# Sequence changes in a nanobody against release factor glutamine methyltransferase

The target was the release factor glutamine methyltransferase of Brevibacterium.

Target sequence: MPKLDELVARRVAGEPLEQIVGWVDVAGLRLSVRPGVFVPRQRTALLAAHAVAVTRRMLDPQGNGARTTACSNSDADRPVVLEAFSGVGPVASVVASLVPGVEIHVGDAQAEAVRCAVENVERCIQSGDSAHAGESTQAGGSEQANESGTTVSGHVLDCLHGLPHTLRHSVSVIAAVPPYVPETAADFLPHEALDFEPSSALFGGSDGLDLIRRLITESLDWLAPDGLLLIELGRGQVAGAAGFAAEQGLEARSHLGEGDQTVVLELRRRN

Starting nanobody sequence: DVQLQASGGGSVQAGGSLRLSCVASQNLSSFNIMGWYRQVPGSQRERVALIFYDVPVFAGSVEGRFTISRDNAKNSIYLQMNNLKPEDSAVYYCRAYRGEDYWGQGTQVTVSS

Every structure and every effect on binding reported here was predicted by computer, and none was measured.

## Position 56 in CDR2 and position 95 in CDR3

The first mutant carried P56I, in CDR2 (residues are counted sequentially along each chain shown, not by an antibody numbering scheme). In the parent sequence, here the starting nanobody, the backbone of P56 hydrogen-bonded to the target's R56. The mutant scored above its parent in the predictions and became the new parent sequence. I56 itself lay only loosely against the target's R56, while the binder's F52 gained packing on A48 and Y53 gained packing on L46; V57 lost its packing on L98. The benefit may therefore have come through neighboring residues, since the new side chain made little contact of its own.

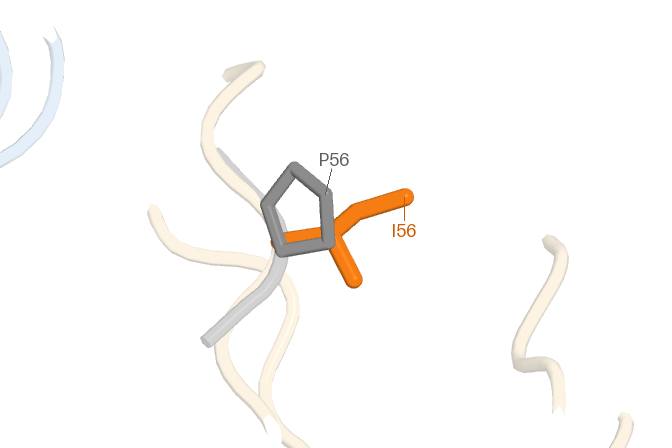
Close-up of P56I, with the old side chain in gray and the new one in orange; target residues are blue in these close-ups, but none lies near enough to be drawn here. Here and below, any dashes link polar atoms that lie close in one sampled model; only those that persist from model to model count as bonds in the text.

R95L changed a residue at the start of CDR3. R95 had only light contact with the target's A27 and G28. This mutant scored far below the parent sequence, which was kept, and the model could no longer place the binder with confidence. Leucine lacks arginine's charge and its capacity to hydrogen-bond, which may have mattered, but such light contacts do not explain so large a predicted loss.

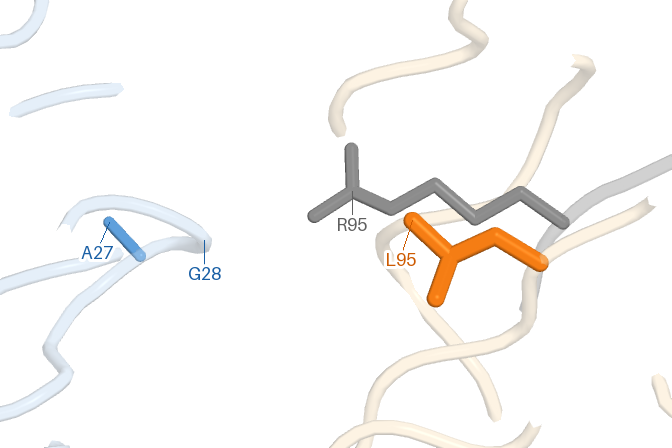
Close-up of R95L, with the target's A27 and G28 drawn.

## Position 52 in CDR2, with position 29 in CDR1

The next mutant combined S29A in CDR1 with F52G in CDR2. S29 only brushed the target's E258, whereas F52 packed on A27, A48, A49, V94 and L98. Predicted binding scored far below that of the parent sequence, so neither change was carried forward, and no reliable placement was obtained. Glycine has no side chain with which to cover that nonpolar surface, a probable cause of the drop, although this pair alone could not separate it from S29A.

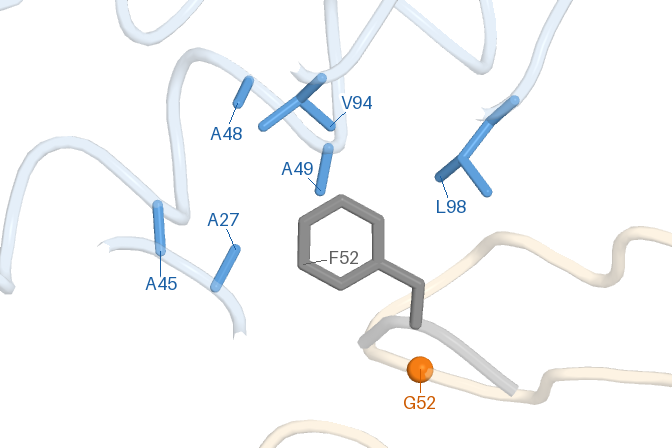
Close-up of F52G, laid onto the earlier design's pose, with the target's A27, A45, A48, A49, V94 and L98 drawn.

F52R tested the same CDR2 position by itself, replacing the phenylalanine that packed on those five target residues. It too scored far below the parent sequence, which remained in place, and the predicted complex was again unreliable. Here the loss belonged to a single change. Arginine brings a positive charge to a surface made largely of alanine, valine and leucine, which probably suits it poorly.

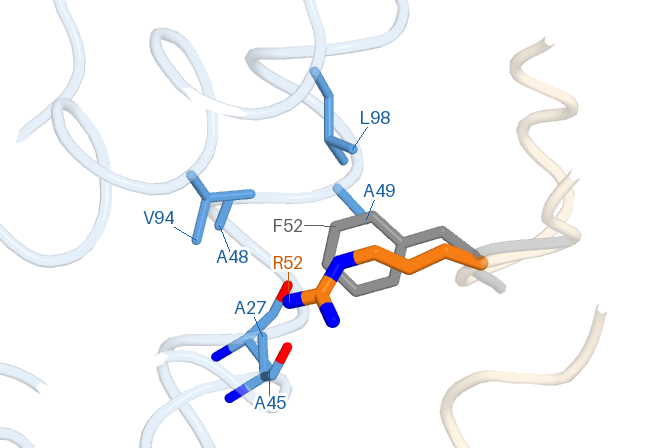
Close-up of F52R, laid onto the earlier design's pose, with the target's A27, A45, A48, A49, V94 and L98 drawn.

## Positions 57, 50 and 53 in CDR2, with position 34 in CDR1

M34V and V57H were made together. M34, in CDR1, had no lasting contact with the target; V57, in CDR2, packed on the target's R56. The mutant scored far above the parent sequence in the predictions and replaced it. H57 hydrogen-bonded to the target's R56 and D129 and packed on L98, while V34 still made no steady contact. Around them, the binder's R47 gained a hydrogen bond to S97 but lost its packing on L98, V55 gained packing on V52, the backbone of I56 hydrogen-bonded to R56, and E63 lost its salt bridge with R56. Histidine can hydrogen-bond where valine's side chain cannot, which probably helped, though the share owed to M34V is unknown.

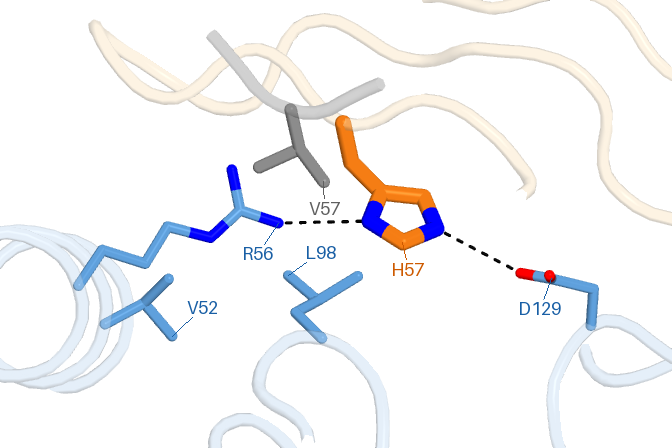
Close-up of V57H, with the target's V52, R56, L98 and D129 drawn.

L50R and Y53W both fell in CDR2. L50 sat loosely near the target's L98, and Y53 packed on A45, L46 and A49. This mutant scored far below the parent sequence, which was retained, and its binding pose could not be trusted. Tryptophan keeps the aromatic character of tyrosine but is larger, while arginine adds a charge near a leucine; either could have done the harm, and the pair does not say which.

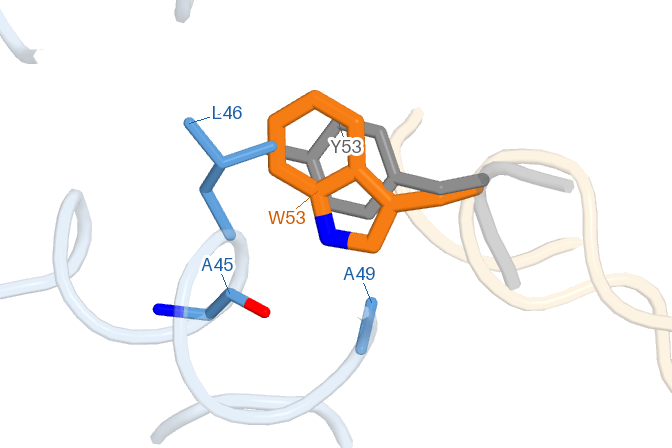
Close-up of Y53W, laid onto the earlier design's pose, with the target's A45, L46 and A49 drawn.

## CDR2 together with positions 97 and 99 in CDR3

One mutant joined I56S in CDR2 to G99N in CDR3. The backbone of I56 hydrogen-bonded to the target's R56, and G99 lay lightly against D25 and Q42. The pair scored below the parent sequence, which stayed unchanged. S56 kept the backbone hydrogen bond and N99 packed on Q42, but F52 lost its packing on A45 and H57 its hydrogen bond to D129. Those two losses may account for the lower prediction; which change brought them about is unclear.

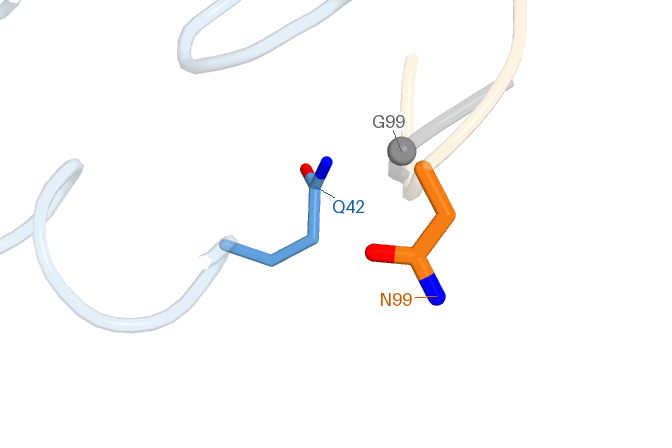
Close-up of G99N, with the target's Q42 drawn.

In the L50P + Y97N mutant, the first change replaced the leucine resting lightly near the target's L98. The second replaced a CDR3 tyrosine whose side chain hydrogen-bonded to Q42 and to the backbone of D25, V26 and A27, and which packed on D25, V26, A27 and G28. The result scored far below the parent sequence, which was kept, with no dependable pose. Asparagine is smaller than tyrosine and not aromatic, so it probably could not replace that packing, but proline at position 50 may have contributed.

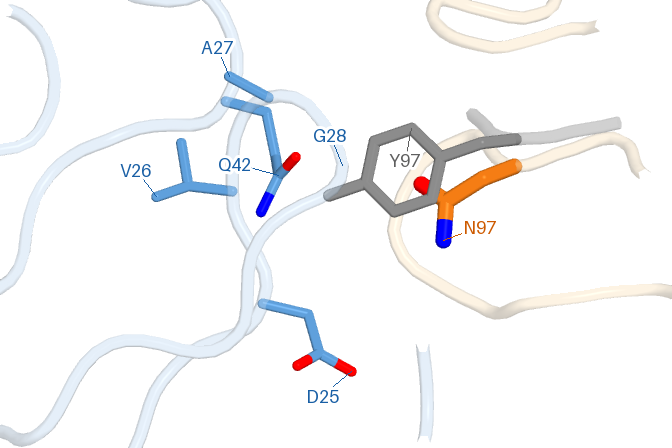
Close-up of Y97N, laid onto the earlier design's pose, with the target's D25, V26, A27, G28 and Q42 drawn.

Y53R + G99D replaced the tyrosine packed on the target's A45, L46 and A49, along with the glycine lightly touching D25 and Q42. Once more the score was far below that of the parent sequence, which was not replaced, and the modeled complex was uncertain. A charged arginine is a poor match for two alanines and a leucine, a likely reason for the loss, although G99D was present as well.

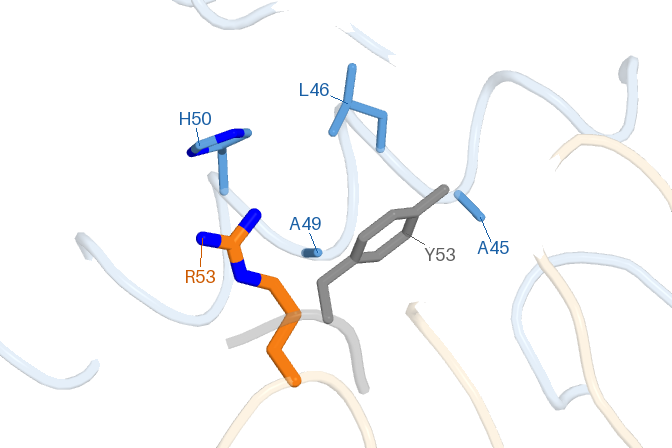
Close-up of Y53R, with the target's A45, L46, A49 and H50 drawn.

## Positions 95 and 97 in CDR3, with positions 56 and 33

I56Y + R95V altered CDR2 and CDR3 at once. The backbone of I56 hydrogen-bonded to the target's R56, and the side chain of R95 now hydrogen-bonded to the backbone of G28 while packing on the same residue. The mutant scored far below the parent sequence, which was held, and no pose could be relied on. Valine cannot make the hydrogen bond that arginine's side chain made to G28, a plausible cause, though the part played by I56Y remains open.

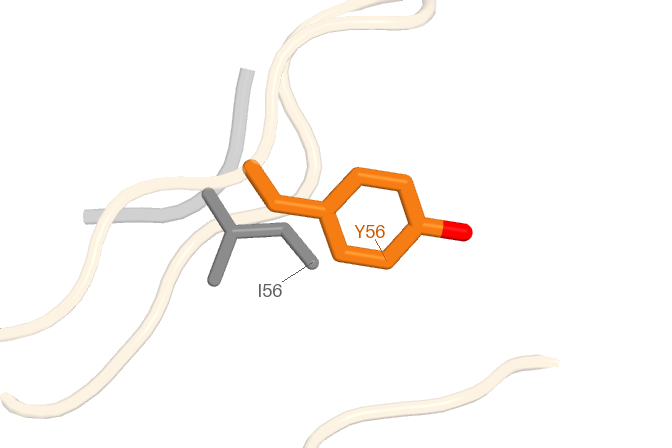
Close-up of I56Y, with no target residue near enough to be drawn.

Y97H + G99D changed two CDR3 residues: the tyrosine in contact with D25, V26, A27, G28 and Q42 of the target, and the glycine lightly touching D25 and Q42. The mutant scored below the parent sequence, which was kept. H97 hydrogen-bonded to D25 and to the backbone of G28 and packed on G28, while D99 touched the target as lightly as G99 had. Y37 and R45 gained packing on A131, and Q44 gained a hydrogen bond to S130. Even so, the smaller histidine reached fewer target residues than tyrosine, which may explain the lower prediction.

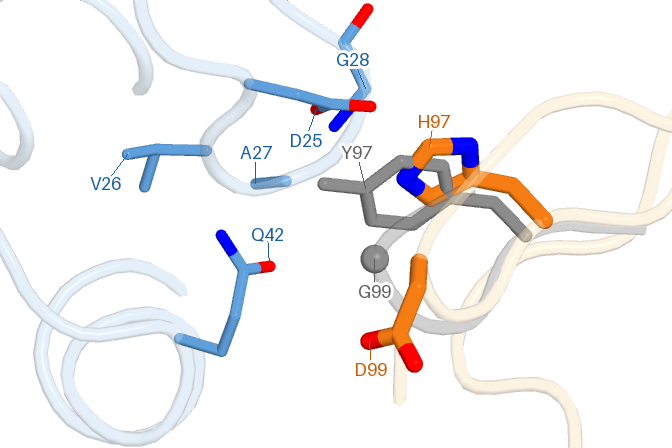
Close-up of Y97H and G99D, with the target's D25, V26, A27, G28 and Q42 drawn.

I33F + R95H paired a CDR1 change with one in CDR3. I33 packed on the target's A27; R95 packed on G28 and hydrogen-bonded to its backbone. This combination scored far below the parent sequence, which remained. F33 packed on both A27 and G28, but H95 had no steady contact with the target. F52 also lost its packing on L98, V55 its packing on A53, and Y97 its hydrogen bond to the backbone of V26. The loss of R95's contacts with G28 probably contributed, though I33F cannot be excluded.

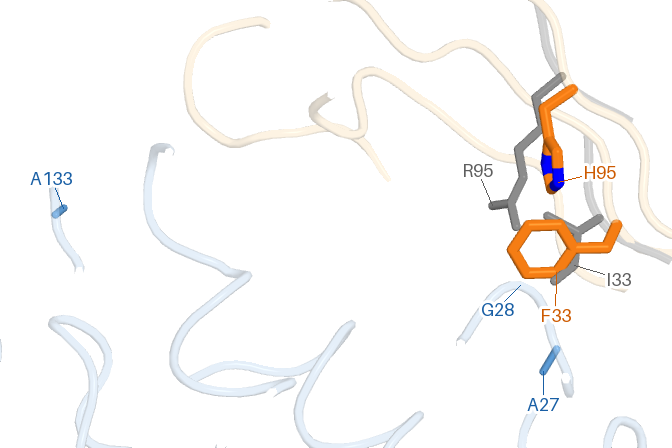
Close-up of I33F and R95H, with the target's A27, G28 and A133 drawn.

## Position 33 in CDR1 with position 99, and positions 53 and 55 in CDR2

I33L + G99D acted on the isoleucine packed on the target's A27 and on the glycine beside D25 and Q42. The pair scored above the parent sequence and became the new one. L33 only grazed A27 and G28, while D99 packed on Q42. Elsewhere, Y37 gained packing on A131, R47 gained a hydrogen bond to the backbone of G128, and L50 packed on L98, as F52 lost its contact with that leucine. The gains outnumbered the losses, but the contacts do not show which change was responsible.

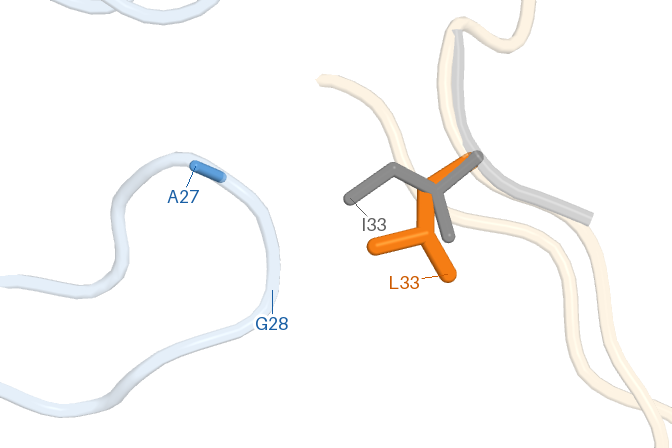
Close-up of I33L, with the target's A27 and G28 drawn.

Y53D + V55L changed two CDR2 residues: Y53, packed on the target's A45, L46 and A49, and V55, packed on V52, A53 and R56. The mutant scored far below the parent sequence, so neither change was adopted, and the predicted placement was not credible. Aspartate would set a negative charge against a mostly nonpolar surface, a likely problem, but the effect of V55L was not tested separately.

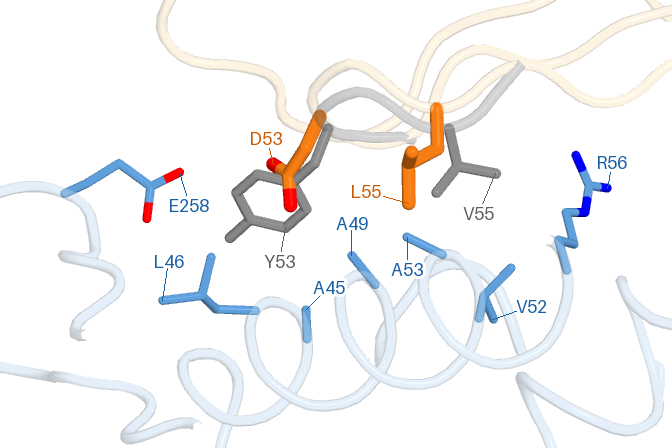
Close-up of Y53D and V55L, laid onto the earlier design's pose, with the target's A45, L46, A49, V52, A53, R56 and E258 drawn.

## The resulting nanobody

The best sequence overall was the I33L + G99D mutant, which also carried P56I, M34V and V57H. It scored far above the starting nanobody, and its predicted interface was confident.

Best nanobody sequence: DVQLQASGGGSVQAGGSLRLSCVASQNLSSFNLVGWYRQVPGSQRERVALIFYDVIHFAGSVEGRFTISRDNAKNSIYLQMNNLKPEDSAVYYCRAYRDEDYWGQGTQVTVSS

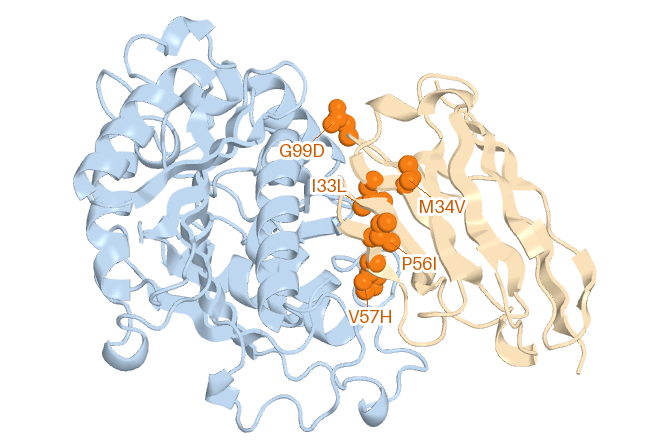
The whole final complex, with the target in pale blue, the binder in pale orange and the side chains that differ from the start shown as orange spheres.

## What this target wants from a binder

The predictions favor a nonpolar center in CDR2. Position 52 calls for a large aromatic residue: F52 covered the target's A27, A45, A48, A49 and V94, and arginine alone was enough to lose the predicted pose. Tyrosine is favored at 53, against A45, L46 and A49. Tryptophan, arginine and aspartate all fared far worse there, though always beside a second change.

At the end of CDR2, isoleucine was preferred to proline at 56, and histidine at 57 suited the polar pair R56 and D129, with the caveat that it arrived with M34V.

In CDR3, the predictions favor keeping arginine at 95, near G28. Leucine alone was far worse, as were valine and histidine in pairs. Tyrosine at 97 combines packing with hydrogen bonds around D25 to G28 and Q42; asparagine and histidine both lowered the score, again in company. Aspartate at 99 appeared in both better and worse mutants, so its value seems to depend on its partners. The binder's D101 already lies near the target's D25, a reason for caution about adding more negative charge there.

In the framework, R47 formed a salt bridge with D129 and hydrogen bonds to S97 and G128. It was never varied, so the case for keeping it rests on those contacts alone. Above all, the predictions advise against placing charge on the alanine-rich surface beneath F52 and Y53, and against giving up the arginine at 95.